# Fitting a minibinder to a putative arylsulfatase regulatory protein

How can a small protein hold a surface that is part polar backbone and part hydrocarbon? This site, on a putative arylsulfatase regulatory protein from Crocosphaera watsonii, poses that problem. A strand edge needs hydrogen-bond partners in register, while the helices beside it present aliphatic and aromatic side chains. Every structure and outcome here comes from computational prediction, not measurement.

Target sequence: MSFYVEAMEIINGIKTRLQKEISINYSVQTNGVLLTQAWCDFFQKYNFNVGVSIDGPAFIHDVHRKTPSGLGTHAATMRGIKLLQNNHLDFYIIAVLTETSLDYPEEIFQFFRDNGIKRVGFNIEEIEGVNRTSSLQKDDISARIRAFWQRFLGV

Starting binder, 63 residues: MMRIETEIKVKEDDKEVPHIIYAVVEDDDKDNDVDSVVLRLAKKILKVFDLIEKGQIEDVTIN

Backbone model:
Amino acid sequence: MSFYVEAMEIINGIKTRLQKEISINYSVQTNGVLLTQAWCDFFQKYNFNVGVSIDGPAFIHDVHRKTPSGLGTHAATMRGIKLLQNNHLDFYIIAVLTETSLDYPEEIFQFFRDNGIKRVGFNIEEIEGVNRTSSLQKDDISARIRAFWQRFLGV
Amino acid sequence: MMRIETEIKVKEDDKEVPHIIYAVVEDDDKDNDVDSVVLRLAKKILKVFDLIEKGQIEDVTIN
Repeated sequence: MSFYVEAMEIINGIKTRLQKEISINYSVQTNGVLLTQAWCDFFQKYNFNVGVSIDGPAFIHDVHRKTPSGLGTHAATMRGIKLLQNNHLDFYIIAVLTETSLDYPEEIFQFFRDNGIKRVGFNIEEIEGVNRTSSLQKDDISARIRAFWQRFLGV
Repeated sequence: MMRIETEIKVKEDDKEVPHIIYAVVEDDDKDNDVDSVVLRLAKKILKVFDLIEKGQIEDVTIN
């Protein structure tokens, strides 16, 4: 457990020696699969802003979030989230919405509530980034997004 | 997968807007070792510091 403390001390020493007004903010974005106690200790020691990617319950998440061998990652990500929770680390969730997700607002809401997840940001760029060539297709997806939010927030 | 992003803000000369430099490490490495990843991060931060010392900074991301 040793080299990163020494490396971080070298960074701080050089920062001080530069005699400039420098501030450093550390952030991590992870799918949670690789999280260990050692990572939690490091994030805690250096005040990392921690973001974890999970898209909802397993039937949503595992459609697109797989290992290179094709296995779903939901269980491993949830183990990482539980590890962060057990260490009392502050973190937020980044959830990607897809066209499939649009049909399941209640299930997504219940998943986050049931797992004690309080800070969630949704990324809809996957839906908005799809090339749509007709005004009917654009109007349909917009209506579906609106309906999703009405159901998600109106529960 | 893990993406570490370090935001380094440098205020120069009484300018109101600081320079913002990002040092980024993405762990697509199968070795999930904190020291290895942090060493890679440290090298990129030190590269940013060298640019700051030489006055050669722009708003950039160092990968």

In the starting model, the binder's first strand pairs with the target's strand at S23, N25, S27 and Q29. A binder helix lies across target Y4, M8, I11 and their neighbors. Substitutions always refer to the binder, and each variant is compared with the running best, initially this design.

## E5F, T6V and K30F

What do the nonpolar substitutions E5F, T6V and K30F achieve? The variant is level with the start by the score and is set aside. On the first strand, F5 keeps the backbone hydrogen bond to target S27 and also leans against that residue, while V6 meets target Y26 as threonine did. Loop residue F30 newly reaches target L34. Added contact does not necessarily improve a design.

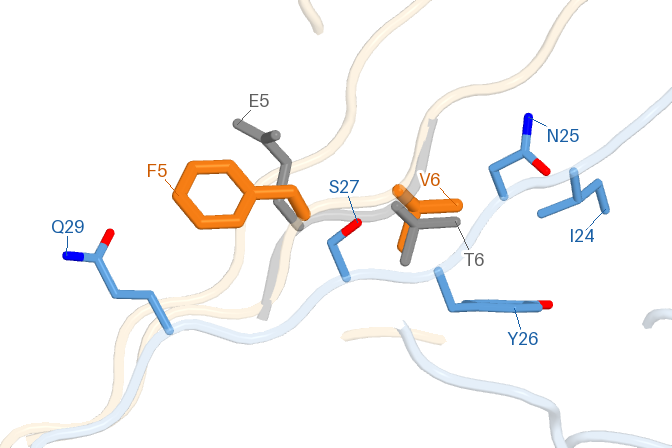
E5F and T6V near target Y26, S27 and Q29, with old side chains gray, new ones orange and target residues blue. Dashes in these pictures mark polar contacts in a single prediction; the description keeps to bonds found in a majority of the models.

## I4E, V10T and K11R

How does the first strand respond to I4E and V10T, with K11R just beyond it? The variant is far inferior by the score, and its placement is unreliable. Previously, I4 sat among target V28, W39 and F48, V10 met I22, and K11 paired with E21. Burying a glutamate among hydrocarbons is a plausible cause, since it must shed water without compensation, but the other substitutions may contribute.

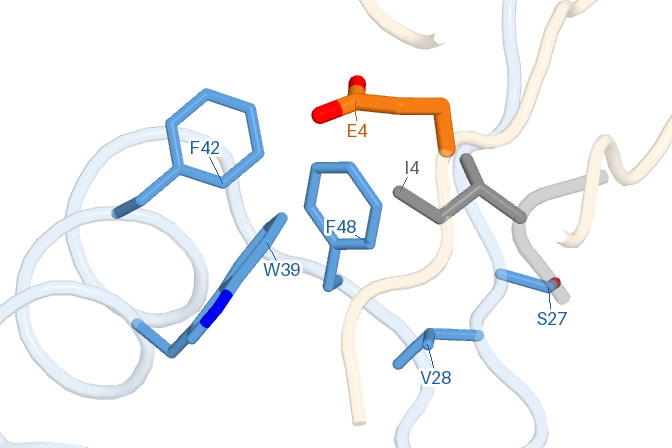
I4E laid onto the earlier pose, near target V28, W39 and F48.

## E5I and E53D

What follows from E5I in the strand and E53D in the helix? By the score the pair is superior, and it becomes the running best. I5 keeps the backbone bond to target S27 and adds contact with Q29; D53 touches target L18 as glutamate did. Elsewhere, binder E12 gains a salt bridge to target K20, and V25 and D27 reach target L34. Binder V10 leaves target I22, and hydrogen bonds from E7 and N32 lapse. Isoleucine's preference for strands may help, although neither substitution is tested alone.

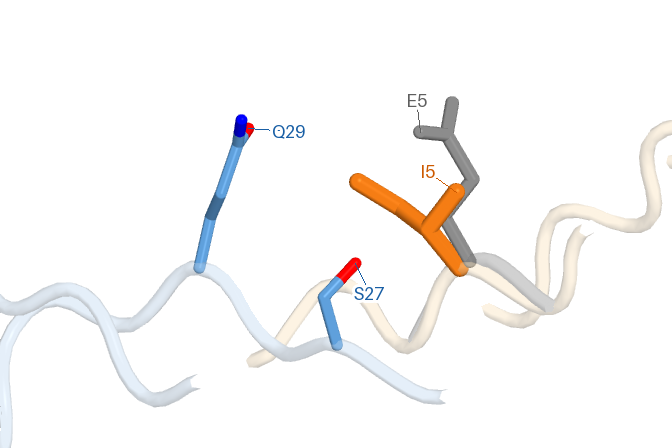
E5I beside target S27 and Q29.

## K11F, D14G and D27V

And if K11F, D14G and D27V remove charged side chains? This variant is superior by the score, so all three carry forward. F11 retains lysine's backbone bond and contact with target E21, while loop position 14 has no lasting contact before or after. On the second strand, V27 touches target W39 as well as L34, a setting that should suit valine better than aspartate.

The binder's E7 and N32 hydrogen bonds return, I4 replaces M2 against target F43, and I8 and V25 lose their contacts. The credit belongs to the group.

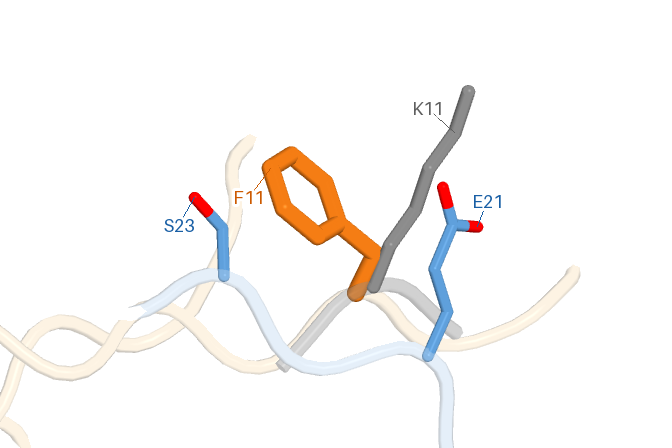
K11F beside target E21 and S23.

## I5V and F11D

Where do I5V and F11D lead? They prove far inferior by the score, with no dependable binding geometry. I5 had bonded to target S27 and touched Q29, and F11 had paired with E21. Valine removes only one carbon, whereas aspartate puts negative charge beside the target's glutamate. Repulsion is a reasonable suspicion, though unproven.

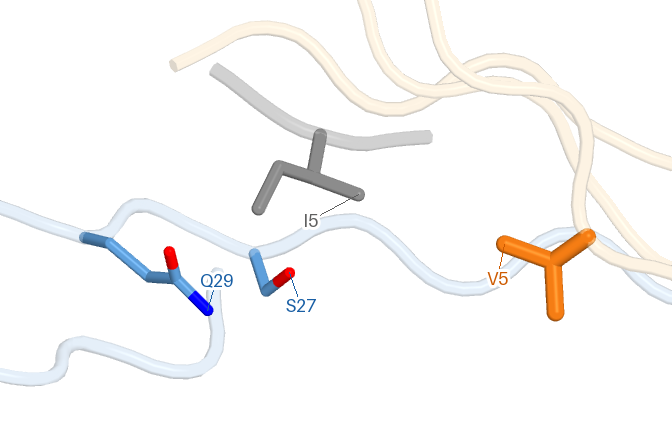
I5V laid onto the earlier pose, beside target S27 and Q29.

## R3K and I5L

Does the first strand distinguish R3K and I5L from the residues they replace? The score is essentially unchanged, and the running best stays. K3 preserves the backbone bond to target Q29, and L5 reproduces isoleucine's contacts, although binder I4 loses target F43 and V27 loses L34. Backbone pairing can evidently accommodate different side chains.

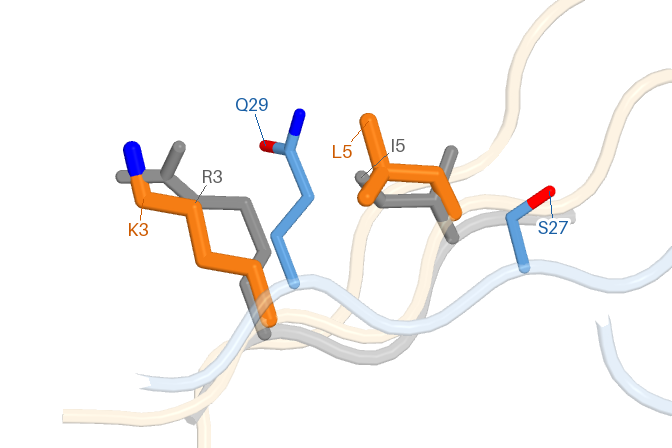
I5L and R3K beside target S27 and Q29.

## R3Q and F49L

What happens when R3Q removes a charge and F49L an aromatic ring? The variant ties by the score and is not kept. Q3 still pairs with target Q29. In the helix, F49 spanned target I11, I14, K15, L18 and I24; leucine reaches only I14 and L18. Binder A42 loses target I11, but L46 gains I10 and I52 forms a backbone hydrogen bond with K20, perhaps compensating.

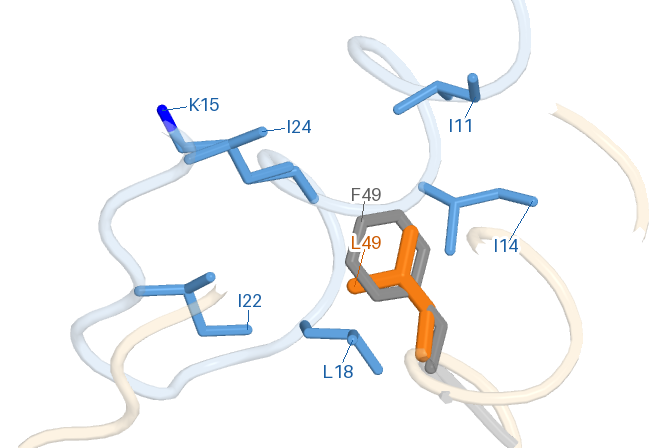
F49L among target I11, I14, K15, L18 and I24.

## D28T and D29P

How much do the loop substitutions D28T and D29P matter? By the score, very little, so neither is adopted. Both aspartates only graze target L34. Threonine does likewise, while proline's ring settles against it more fully, apparently to little benefit.

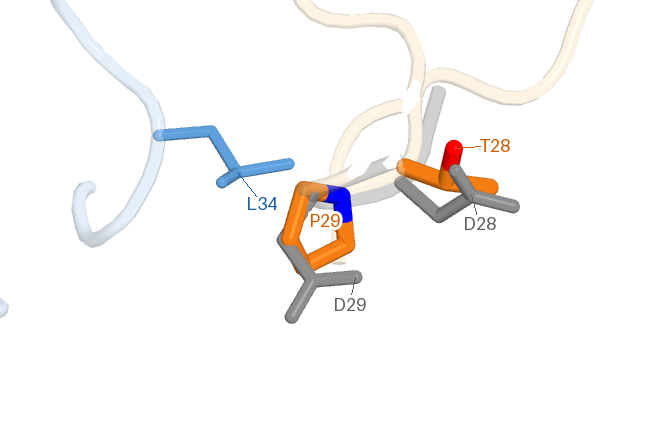
D29P and D28T near target L34.

## M1G and K47E

Now M1G strips a side chain and K47E reverses a charge: what results? The variant is comparable by the score, leaving the running best in place. G1 still hydrogen-bonds to target T30 and N31 through its backbone, though one link to N31 disappears. Helix position 47 has no persistent target contact with either charge, which may explain the tolerance.

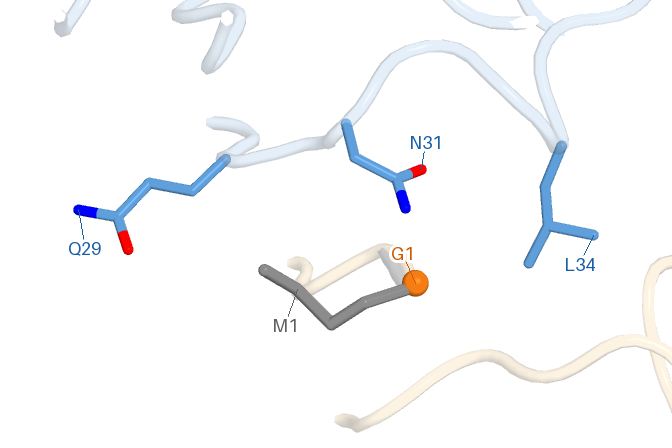
M1G near target Q29, N31 and L34.

## M1G, D28T and A42V

What about M1G and D28T together with A42V in the helix? The score again shows no clear difference. G1 bonds as in the previous variant, and T28 skims target L34. Alanine at 42 touched target I11; the larger valine also reaches A7. Binder M2 gains target F43 and L46 gains I10, but I4 loses V28 and F43, and V27 loses L34.

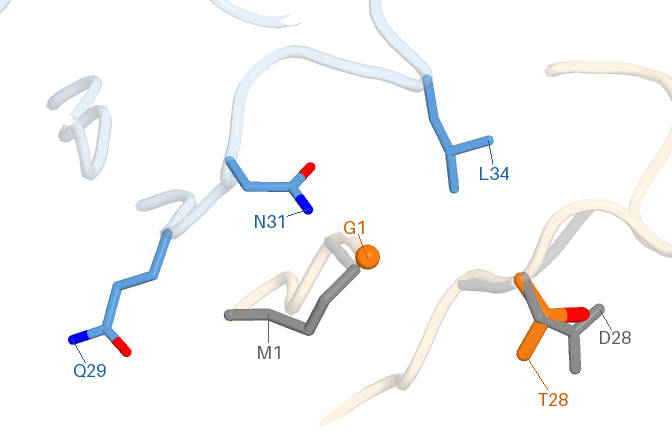
M1G and D28T near target Q29, N31 and L34.

## A23V and A42V

How does the binder fare with A23V and A42V? It matches the running best by the score. Position 23, on the second strand, stays clear of the target. V42 again spans target A7 and I11, with the same surrounding gains and losses as before. Contact seems to be redistributed without net benefit.

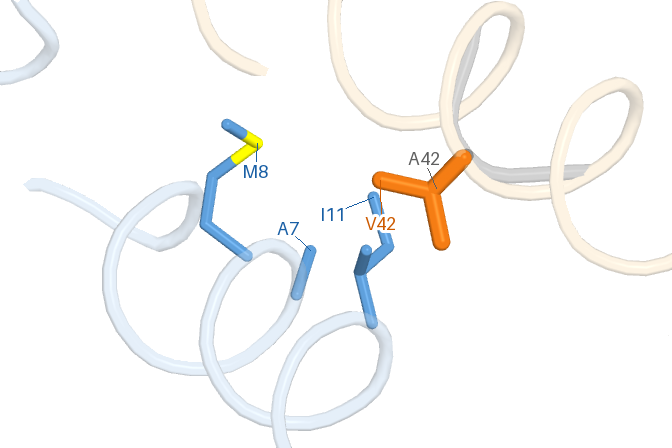
A42V against target A7, M8 and I11.

## M1G and A42V

What do M1G and A42V do as a pair? They leave the score about where it was. G1 keeps all of methionine's backbone bonds, and V42 adds target A7. Binder M2, I4 and L46 shift as in the previous variant, but V27 now loses target W39 instead of L34.

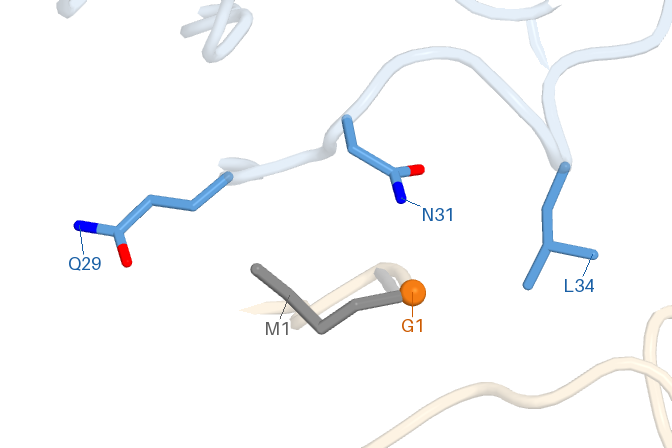
M1G beside target Q29, N31 and L34.

## M1G, D29P and A42V

Does combining M1G, D29P and A42V change the picture? This variant, too, is on a par by the score. G1 holds its bonds and V42 reaches target A7, while P29 only brushes L34, so proline's earlier contact is not consistent. Binder L46 gains target I10, and V27 loses W39.

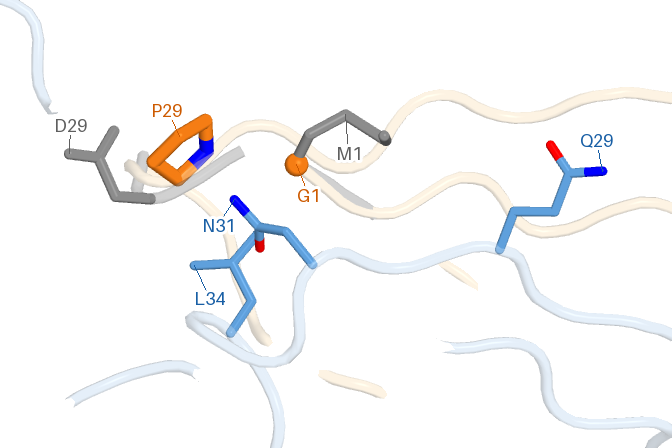
M1G and D29P near target Q29, N31 and L34.

## D29P, A42V and I57L

What comes of D29P and A42V with I57L? The result is neither superior nor inferior by the score. P29 remains marginal at target L34, V42 covers A7 and I11, and loop position 57 stays off the interface. Binder M2 gains target L35 and L46 gains I10, while V27 loses W39. None of the A42V combinations displaces the running best.

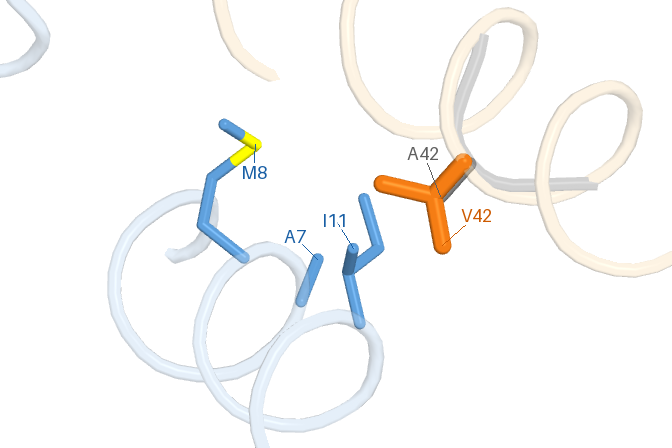
A42V beside target A7, M8 and I11.

## R3A and I45E

What is the effect of R3A in the strand and I45E in the helix? The variant is far inferior by the score, and the prediction cannot place it with confidence. R3 had paired with target Q29 through backbone atoms, which alanine retains. I45 had rested against target I11, where a carboxylate would be poorly solvated. That makes I45E the likelier cause, although alanine could also weaken the strand.

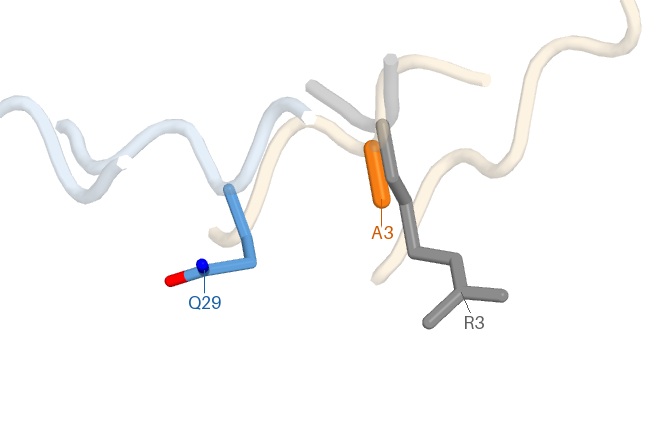
R3A laid onto the earlier pose, beside target Q29.

## M1G and R3K

How does the start of the chain take M1G and R3K? By the score it makes no real difference. G1 retains the bonds to target T30 and N31, and K3 the bond to Q29. All come from the binder's backbone, which probably explains why these side chains are replaceable.

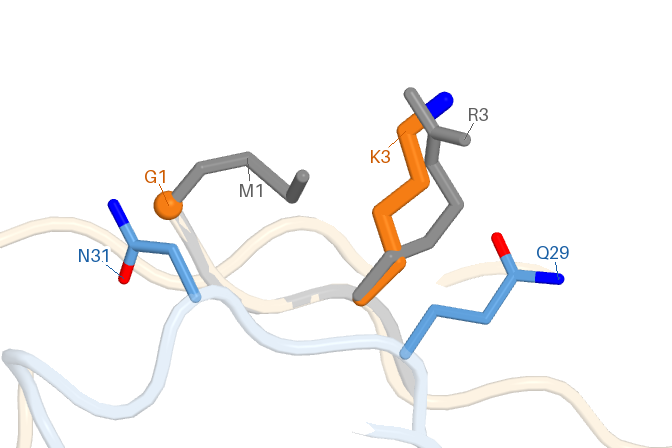
M1G and R3K beside target Q29 and N31.

## D28T and K47R

Do D28T and K47R move the design? It stays roughly even by the score. T28 makes the same glancing contact with target L34 as aspartate, and R47, like lysine, does not engage the target. Binder I4 loses target V28 and F43, and V27 loses L34, shifts that the substituted residues' own contacts do not explain.

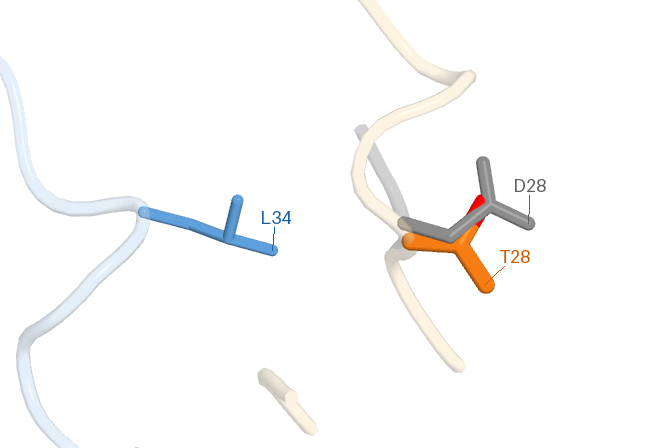
D28T near target L34.

## What this target wants

The best design overall carries E5I, K11F, D14G, D27V and E53D. It is superior to the start by the score, and its interface is predicted with confidence.

Final sequence: MMRIITEIKVFEDGKEVPHIIYAVVEVDDKDNDVDSVVLRLAKKILKVFDLIDKGQIEDVTIN

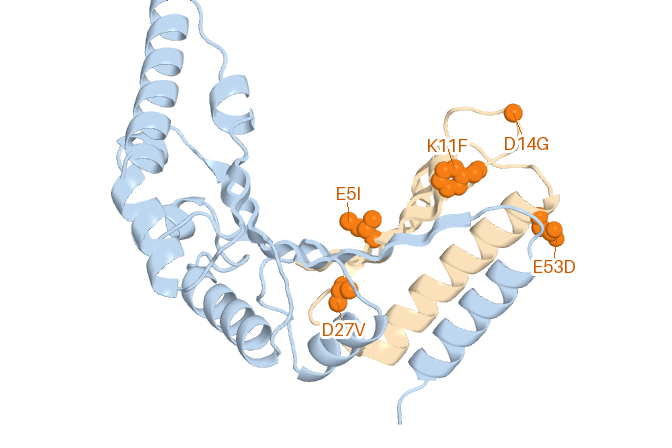
The final complex, with the target pale blue, the binder pale orange and side chains that differ from the start as orange spheres.

The predictions favor a binder strand whose positions 1, 3, 5, 7, 9 and 11 pair by backbone with the target, from N31 back to E21. Positions 1 and 3 accept some side-chain variety, and isoleucine or leucine suits position 5. Phenylalanine at 11 belongs to an improved combination.

Around that strand, the models favor nonpolar side chains. Binder M2, I4, V27, V34 and V37 gather around target W39, and V38 meets Y4, M8 and F42. Binder A42, I45, L46 and F49 cover target I11, with leucine tolerated at 49. Polar binder N32 and D35 supply hydrogen bonds to target L34 and W39 and to S2, F3 and Y4, respectively.

The predictions argue against acidic residues at binder positions 4 and 45, which face hydrocarbon, and at 11, beside target E21, though each was tried only alongside other substitutions. Extra bulk at 42 and the changes tried at 23, 28, 29, 47 and 57 bring no clear predicted gain.